Exploring a minibinder against a DUF4304 protein

The target is a DUF4304 domain-containing protein from Cytophagales.

Target sequence: MIVSRMTREEVMNQLDKIASQITERVFAKAKYLLKRPLRKLPQKLRSKYMIDGHQTIAFYYPHQRLWSAWIKFRVDATVAGRIWKDYPMYASVDQMSDGQTNTLVFRKHALDRYNERLHLGLNNCDDILEEISYKDGACINNFKEVDSTLRVLVANTVNGVFLGYQDTETGYKEVYTFITNQMMRKGQRPKRKDVLRQAITSSESKLDKKSISDLLAILKK

Starting binder sequence: GESESAEFMASLKEMLKALAKLLRKLLDKPDFDDSDKKRLSAIREIGSAAEIVFAQTDGSDDDREEVQSLIQTVRRLIRRLLRRIRRQQRRR

Backbone model:
């Protein structure tokens, strides 16, 4: 169970344990569903769980055989120069095709900004979480190094960008706000080629060297 | 300017064609192992990046239609590979 005074490393360890339990529950349900023809299965199945004291919203994608989830927890956080006790956090956990998971922690403030700045008029957290997940649950992560221990995180979406940071020692990624495409000044938007280049270079361990080189060459033209 | 957008749209077309080529190579393999699953994951991530930047890119109606068609081709090839993974898991 995640408690308010846990370190980033301890939080990541607990999120991994919860993700393993999500995997078990999702695949137990999927075993039954996958006996049916794929054309008769829905594109997305929502399930809610209480796992280790944490409310969890899981989505299973039968056509992809992948899941994603939101895990609700609370930790102490510094917000606007003040320490807030038991601050609401929402971990987005996406299972990748290789079986590994990608985790991005959202501050409640980031959800509120998303709802407010896109004029969604949503009245509860779960609806905001579902709306963020509507775009296939994928956020592209871009990093700009600040120093050896901290990187600025930019998660691009079709509606704008989530801004945050990555702790390079732990891999912990946290998003604190959302900026719409309209709100960004022209020079502040991540360059489109840099978004593609980062996606390609982050794949160096998964693709062969020639394929990476060929893809990067397309961007140099 | 318009010249920069046209050049970037051409880069998107080339990128999506290259991704489709990689996906077709994976489809041609007789057996699909864990290394191939990692390749698919990478291609999906790059494809998602391409879709996001396309949504943020202006262009002529012809360019936008062509890129959208390539996105659909890439999505279709990915779905075919995912169905193969599902069939392999059911044989266990």
């Amino acid at each position: 169970m995640i408690v308010s005074r846990m370190t980033r490393e301890e939080v990541m360890n607990q999120l991994d344990k919860i993700a393993s339990q999500i995997t078990e529950r999702v695949f137990a349900k999927a075993k039954y569903l996958l006996k049916r023809p794929l054309r008769k299965l829905p594109q997305k199945l929502r399930s809610k769980y209480m796992i280790d004291g944490h409310q969890t919203i899981a989505f299973y994608y039968p056509h992809q055989r992948l899941w994603s989830a939101w895990i609700k927890f609370r930790v102490d956080a510094t917000v606007a120069g003040r320490i807030w006790k038991d601050y609401p956090m929402y971990a987005s956990v996406d299972q990748m095709s290789d079986g590994q998971t990608n985790t991005l922690v959202f501050r409640k403030h980031a959800l509120d900004r998303y709802n407010e700045r896109l004029h969604l008029g949503l009245n509860n957290c779960d609806d905001i979480l579902e709306e963020i997940s509507y775009k296939d649950g994928a956020c592209i992560n871009n990093f700009k190094e600040v120093d050896s221990t901290l990187r600025v995180l930019v998660a691009n979406t079709v509606n704008g960008v989530f801004l945050g940071y990555q702790d390079t020692e732990t891999g912990y990624k946290e998003v604190y706000t959302f900026i719409t495409n309209q709100m960004m000044r022209k020079g502040q938007r991540p360059k489109r080629k840099d978004v593609l280049r980062q996606a390609i270079t982050s794949s160096e361990s998964k693709l062969d060297k020639k394929s990476i080189s060929d893809l990067l060459a397309i961007l140099k033209k | 300017g318009e010249s920069e957008s046209a050049e970037f749209m051409a880069s998107l077309k080339e990128m999506l064609k290259a991704l489709a080529k990689l996906l077709r190579k994976l489809l041609d393999k007789p057996d699909f192992d864990d290394s191939d699953k990692k390749r698919l994951s990478a291609i999906r991530e790059i494809g998602s990046a391409a879709e996001i930047v396309f949504a943020q890119t202006d262009g002529s109606d012809d360019d936008r239609e062509e890129v959208q068609s390539l996105i659909q081709t890439v999505r279709r090839l990915i779905r075919r590979l995912l169905r193969r993974i599902r069939r392999q898991q059911r044989r266990r």

None of these binders has been made or tested; their structures and binding effects are all predictions.

What happens when the starting binder receives Ser11Ile, Ser48Asn, Gln56Arg and Arg79Phe? Ser11, in helix 1, grazes target Ile218. In helix 2, Ser48 brushes target Ile140, and Gln56 brushes target Asn156, Thr157 and Asn181. Arg79, in helix 3, has no stable contact.

Result: Predicted affinity rises sharply, and this mutant becomes the working design. Arg56 hydrogen-bonds to target Asn156, Asn181 and the backbone of Thr157 and Gly160, and rests against Met184. The other new residues touch only lightly, so arginine's reach and hydrogen-bond donors offer a likely explanation, though its effect is not isolated.

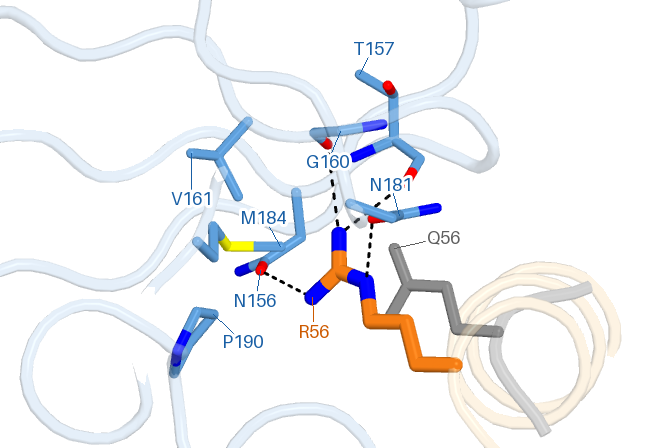
Gln56Arg near target Asn156, Thr157, Gly160 and Asn181, with the old side chain gray, the new one orange and target residues blue. The close-ups each come from a single predicted structure, whose polar contacts are dashed; the text follows the consensus of the predictions, so the two can differ.

How does the working design respond to Ile11Val, Leu22Phe, Lys38Gln and Val53Pro? Ile11 skims target Lys193, Leu196, Ile218 and Leu219, Leu22 meets target Ser211, and Lys38 meets target Lys206. Val53 sits against target Arg192, Val195 and Leu196.

Result: Predicted binding is much weaker, and the mutant is dropped. Phe22 adds target Leu215, but Val11 loses target Leu196 and Pro53 loses target Val195. Proline, lacking a backbone hydrogen-bond donor, may also disturb helix 2.

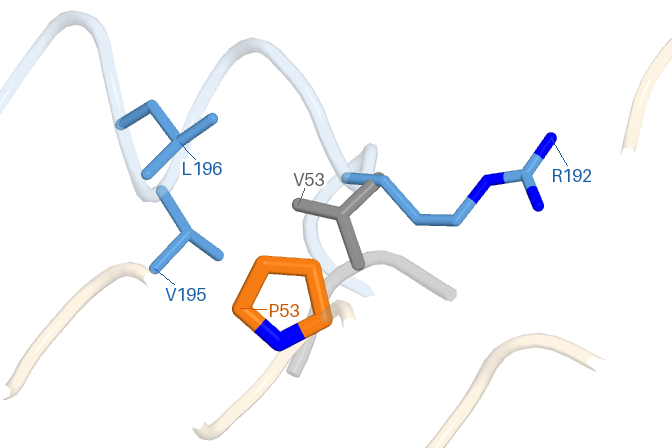
Val53Pro beside target Arg192, Val195 and Leu196.

What about Lys38Glu, Val53Gln, Leu82Ala and Arg83Thr? Lys38 and Val53 have the partners just described. In helix 3, Leu82 touches target Gln64, and Arg83 grazes target Leu38, Arg39 and His63.

Result: The set is expected to reduce affinity greatly and is discarded. No reliable pose emerges, so new contacts are unknown. Polar glutamine may be a poor match for target Val195 and Leu196.

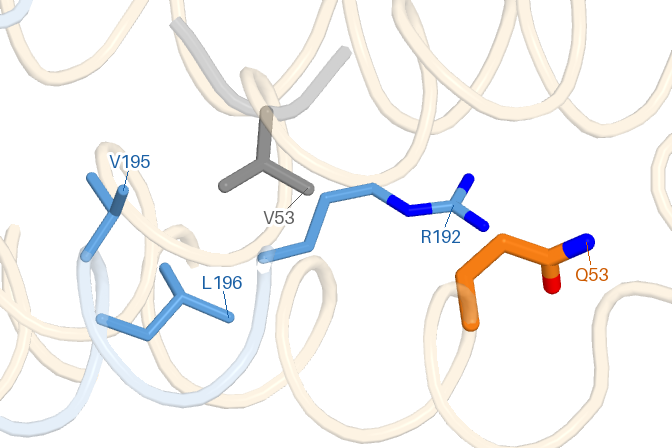
Val53Gln, overlaid on the earlier pose, with target Arg192, Val195 and Leu196.

What do Leu22Ile and Ala55Val do? Leu22, in helix 1, leans on target Ser211, and Ala55, in helix 2, on target Val158.

Result: Predicted affinity falls, so neither is kept. Val55 still meets target Val158, but Ile22 hardly reaches target Ser211, and binder Ala49 loses target Ile140 and Leu196. Extra bulk at position 55 may unseat helix 2.

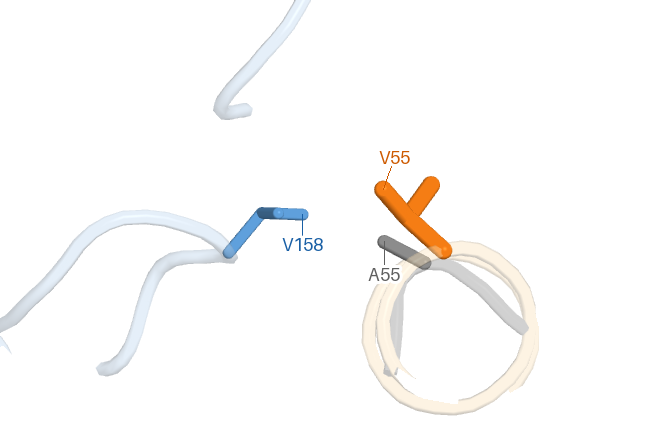
Ala55Val beside target Val158, with the old binder overlaid on the new pose.

How do Arg56Val and Arg86Trp fare? Arg56 makes its hydrogen bonds around target Asn156 and Asn181, while Arg86, in helix 3, lies against target Leu34, Leu38 and Arg65.

Result: Predicted affinity falls steeply, and the working design stands. Trp86 keeps the same neighbors and adds a backbone hydrogen bond to target Arg65. Val56 touches target Asn181 and Arg192, but its side chain cannot hydrogen-bond, which probably explains the loss.

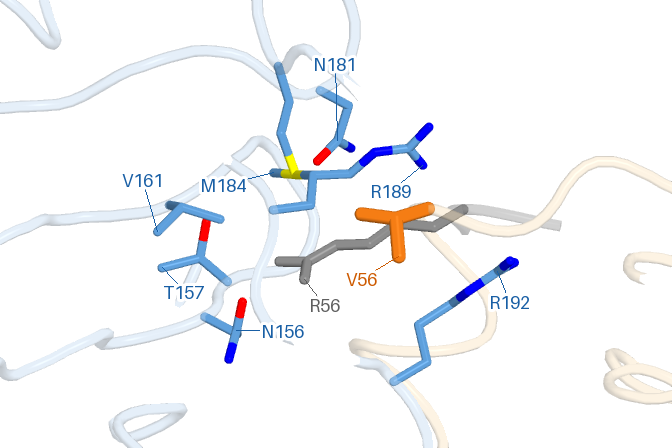
Arg56Val among target Asn156, Thr157, Asn181 and Arg192.

What follows from Ile46Lys and Val53Tyr, both in helix 2? Ile46 rests on target Ala199 and Ile200, and Val53 on target Arg192, Val195 and Leu196.

Result: Far weaker predicted binding rules the pair out. The binder cannot be placed with confidence, leaving no contacts to inspect. A charge against nonpolar residues, a large ring in valine's space, or both could be responsible.

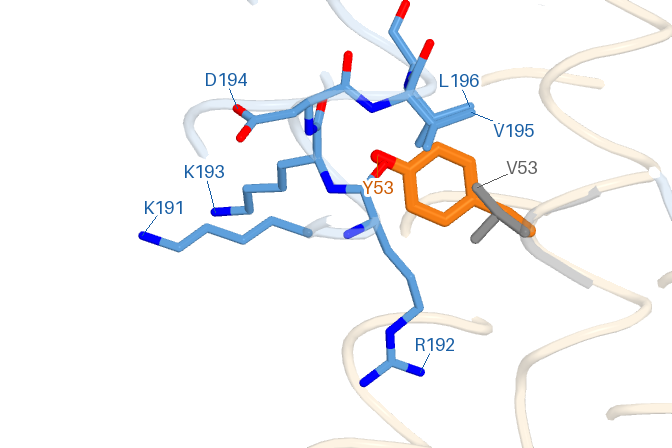
Val53Tyr, overlaid on the earlier pose, near target Arg192, Val195 and Leu196.

Where do Glu45Ile and Arg86Glu lead? Glu45, in helix 2, hydrogen-bonds to target Ser202, and Arg86 contacts target Leu34, Leu38 and Arg65.

Result: Predicted binding is stronger, and both replacements enter the working design. Ile45 settles on target Ala199, Glu86 stays beside target Leu34 and Arg65, and binder Asn48 gains a hydrogen bond to the backbone of target Ala138. Nonpolar contact at 45 and relief of charge repulsion at 86 could each contribute.

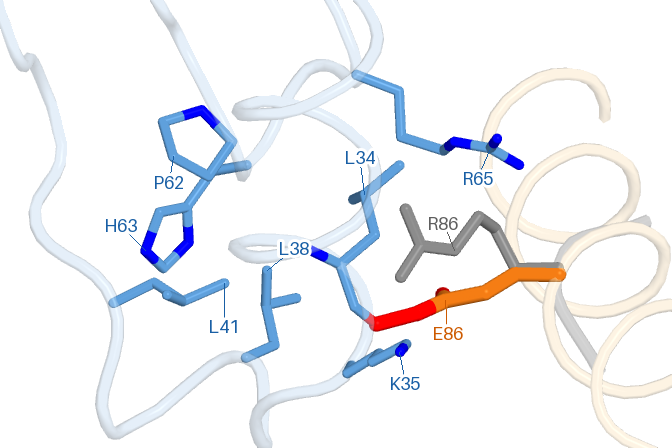
Arg86Glu with target Leu34, Lys35, Leu38 and Arg65.

What is the effect of Glu7His with Ile46Phe? Glu7, in helix 1, forms a salt bridge with target Lys193, and Ile46 covers target Ala199 and Ile200.

Result: The pair is expected to reduce affinity and is set aside. His7 gives up the salt bridge and hydrogen-bonds to the backbone of target Lys221. Phe46 additionally reaches target Ser203, Leu207 and Leu215, but binder Met15, Leu22 and Ala49 lose contacts. The missing charge or the rearranged packing may outweigh the gains.

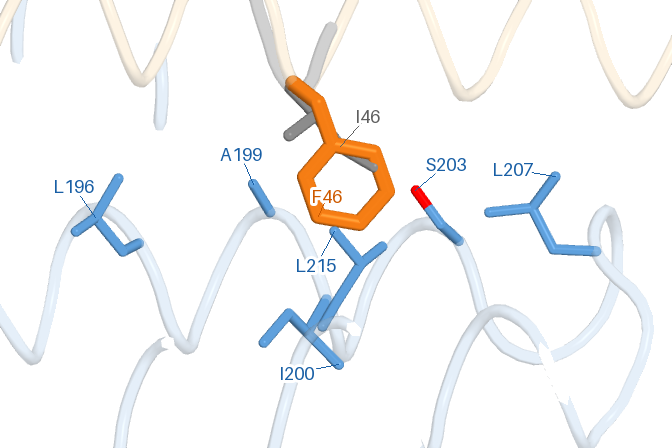
Ile46Phe among target Ala199, Ile200, Ser203, Leu207 and Leu215.

How about Phe8Leu, Leu22Ile, Arg83Val and Glu86Asp? Phe8, in helix 1, lies along target Arg192 and Lys193, and Leu22 meets target Ser211. Arg83 skims target Leu38 and Arg65, while Glu86 contacts target Leu34 and Arg65.

Result: Predicted binding is weaker, and the working design is unchanged. Leu8 loses target Lys193, Asp86 loses target Arg65, and Ile22 and Val83 make only faint contact. The shorter side chains at 8 and 86 may lack the necessary reach.

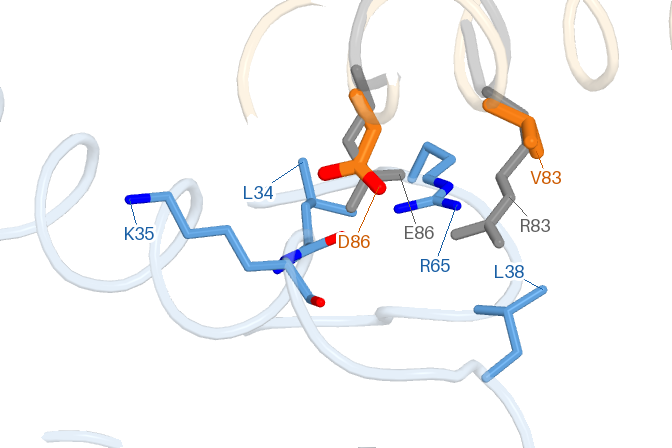
Glu86Asp and Arg83Val near target Leu34, Leu38 and Arg65.

What comes of Phe8Ile, Asn48Ser, Arg56Ser and Thr57Ser? Phe8 touches target Arg192 and Lys193, Asn48 bonds to target Ala138, and Arg56 holds its polar network. Thr57, in the loop after helix 2, hydrogen-bonds to target Arg192.

Result: Predicted affinity falls, and the mutant is left behind. Ser57 preserves its bond, but Ile8 loses target Lys193 and Ser48 only brushes target Ala138. Ser56 offers just a backbone hydrogen bond to target Arg192, making the vanished arginine network a plausible cause.

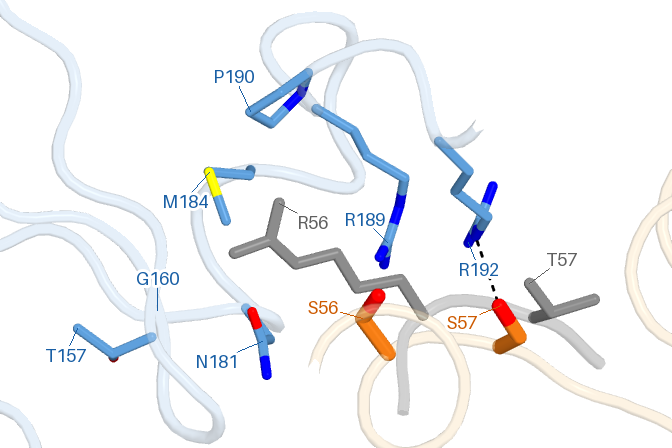
Arg56Ser and Thr57Ser with target Thr157, Gly160, Asn181 and Arg192.

What if Val53Ile accompanies Arg56Val? Val53 contacts target Arg192, Val195 and Leu196, and Arg56 bonds to target Asn156, Thr157, Gly160 and Asn181.

Result: A large fall in predicted affinity excludes this mutant. Ile53 keeps the same partners, but Val56 merely grazes target Met184 and Arg192. The binder shifts, and its Asn48 and Ala49 lose contacts. Both mutants carrying Arg56Val fare similarly, which points toward that replacement.

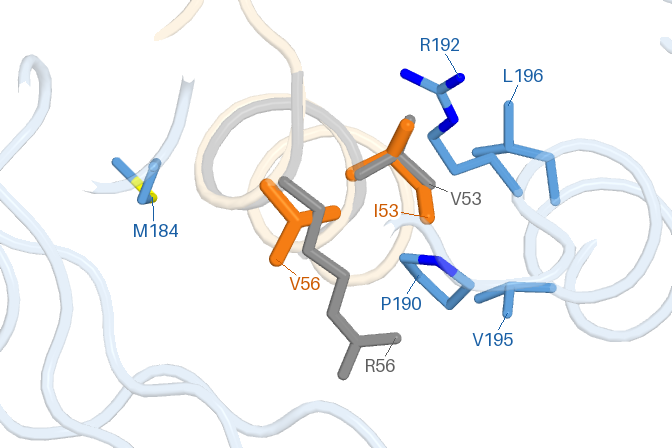
Arg56Val and Val53Ile near target Met184, Arg192 and Leu196, with the old binder overlaid on the new pose.

How do Glu4Tyr, Leu22Gln, Arg39Glu and Asn48Ile compare with the working design? In helix 1, Glu4 forms a salt bridge with target Arg192, and Leu22 touches target Ser211. In helix 2, Arg39 lies on target Leu207, and Asn48 bonds to target Ala138.

Result: Predicted affinity is about the same, and nothing is carried forward. Tyr4 loses the salt bridge, Gln22 hydrogen-bonds to target Ser211, Glu39 retains target Leu207, and Ile48 rests on target Ala138. These positions may be tolerant, or gains and losses may cancel.

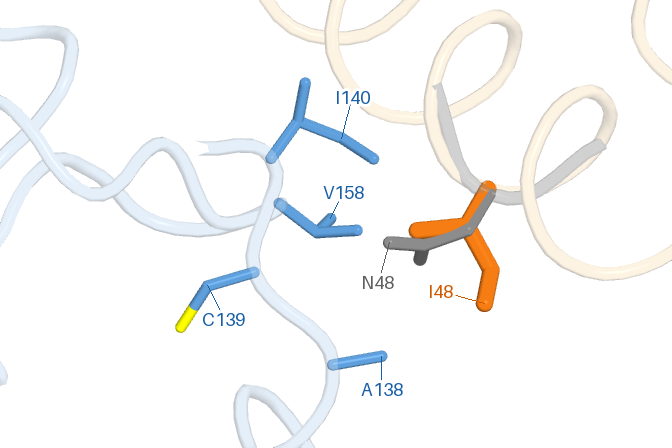
Asn48Ile beside target Ala138, Cys139 and Ile140.

What happens with Glu7Asn and Glu14Leu in helix 1? Glu7 pairs with target Lys193, while Glu14 pairs with target Lys221 and touches target Ile218.

Result: Predicted binding hardly changes, so the working design stays. Asn7 skims target Lys221, and Leu14 lies against target Ile218 and Lys221. The lost salt bridges seem dispensable, although leucine's packing may compensate.

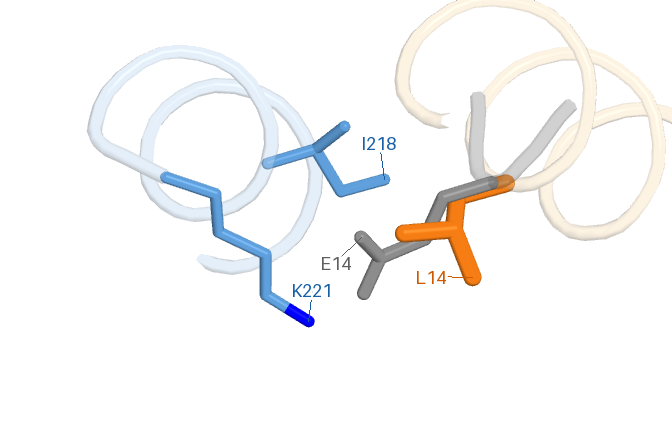
Glu14Leu with target Ile218 and Lys221.

What do Ile45Gly and Arg56Tyr bring? Ile45 sits on target Ala199, and Arg56 hydrogen-bonds around target Asn156 and Asn181.

Result: This combination is expected to reduce affinity markedly and is rejected. Gly45 scarcely reaches target Ala199, and Tyr56 lies against target Arg189 and Arg192 without arginine's bonds. Bulk apparently cannot substitute for that network, and glycine may also loosen the helix.

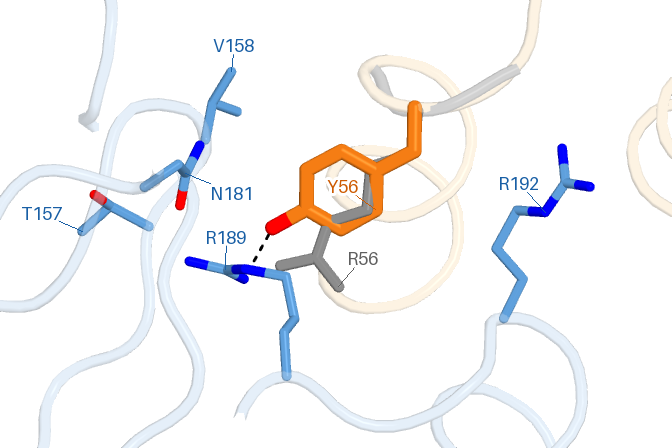
Arg56Tyr near target Asn181, Arg189 and Arg192, with the old binder overlaid on the new pose.

How does a mutant with Ser5Asp and Leu82Gln behave? Ser5, in helix 1, has no lasting target contact, and Leu82 now rests against target Arg65.

Result: Predicted affinity rises, making this the working design. Asp5 forms a salt bridge with target Arg192, and Gln82 stays against target Arg65. Binder Phe8 also gains target Leu196, and binder Ser41 hydrogen-bonds to target Lys206. The new charge pair and a more polar neighbor for Arg65 may both help.

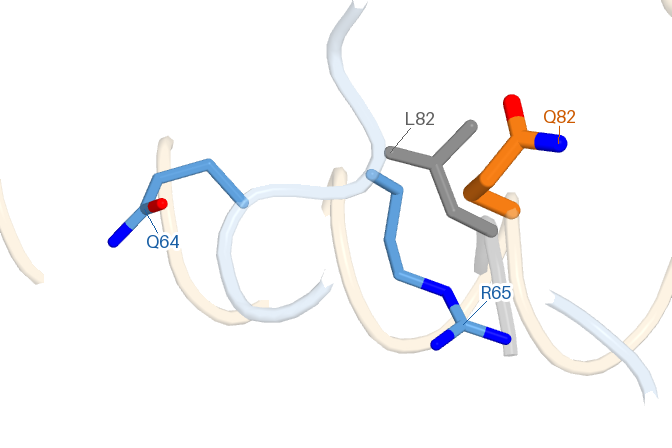
Leu82Gln beside target Gln64 and Arg65.

What results from Ile11Leu and Leu22Ile? Ile11 currently contacts target Ile218, and Leu22 contacts target Ser211.

Result: Predicted affinity holds roughly steady, and the pair is not adopted. Leu11 adds target Leu219, while Ile22 again eases away from target Ser211. This suggests that the earlier losses involving Leu22Ile owe more to its companions, unless Leu11 masks a cost here.

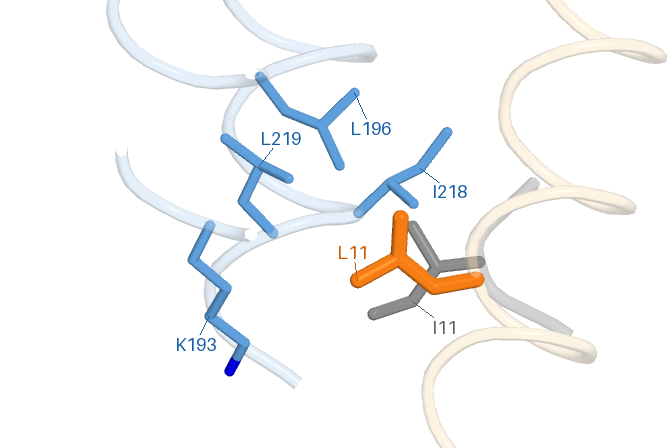
Ile11Leu among target Lys193, Leu196, Ile218 and Leu219.

What about Phe8Arg with Leu22Ala? Phe8 nestles against target Arg192, Lys193 and Leu196, and Leu22 against target Ser211.

Result: Predicted binding is far weaker, and the mutant is discarded. Without a trustworthy pose, contacts cannot explain why. Arg8 might be repelled by its positively charged target neighbors, and both replacements remove nonpolar surface.

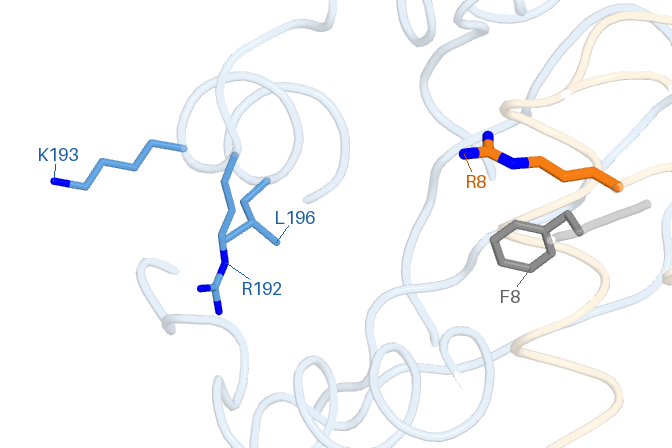
Phe8Arg with target Arg192, Lys193 and Leu196.

How do Ile45Met and Arg90Ile turn out? Ile45 touches target Ala199, and Arg90, in helix 3, hydrogen-bonds to the backbone of target Leu34.

Result: Little change in affinity is expected, and the working design remains. Met45 still covers target Ala199, and Ile90 trades the hydrogen bond for contact with target Lys35. Either nonpolar residue seems to serve at position 45.

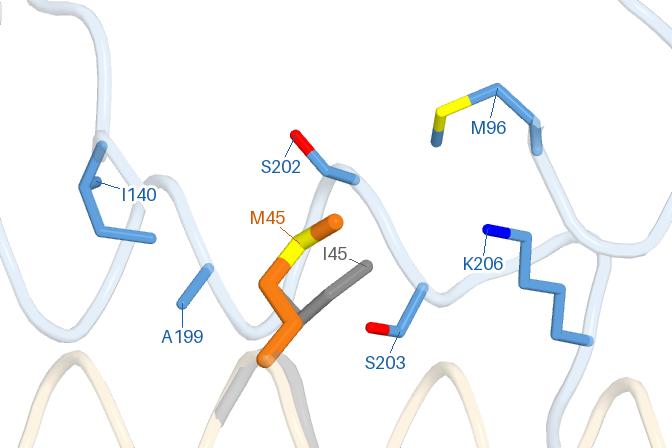
Ile45Met near target Ile140, Ala199 and Ser202.

The best design overall carries Ser5Asp, Ser11Ile, Glu45Ile, Ser48Asn, Gln56Arg, Arg79Phe, Leu82Gln and Arg86Glu. Its interface is confidently modelled, and its predicted binding is much stronger than the starting binder's.

Final binder sequence: GESEDAEFMAILKEMLKALAKLLRKLLDKPDFDDSDKKRLSAIRIIGNAAEIVFARTDGSDDDREEVQSLIQTVRRLIFRLQRRIERQQRRR

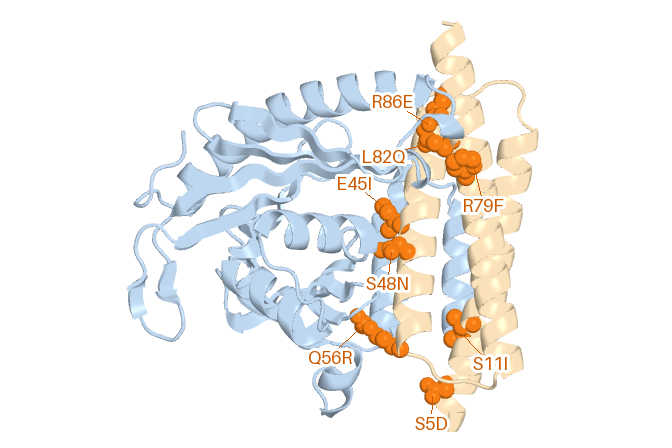
The final complex, with the target pale blue, the binder pale orange and side chains that differ from the start as orange spheres.

For this target, the predictions favor a binder centered on helix 2, with Arg56 hydrogen-bonding to target Asn156, Asn181 and nearby backbone. They favor modest nonpolar side chains at binder positions 45, 46, 49, 52, 53 and 55, facing target Ile140, Val158 and the helix from Arg192 to Ile200. Helix 1 contributes aromatic Phe8, and acidic residues at 5 and 86 appear to suit target Arg192 and Arg65. Binder positions 4, 7, 14, 39, 48 and 90 look more forgiving.

The predictions disfavor mutants that remove Arg56 or Phe8, put lysine or phenylalanine at 46, enlarge Ala55 to valine, or place proline, glutamine or tyrosine at 53. Because every mutant combines replacements, these preferences for individual positions remain inferences.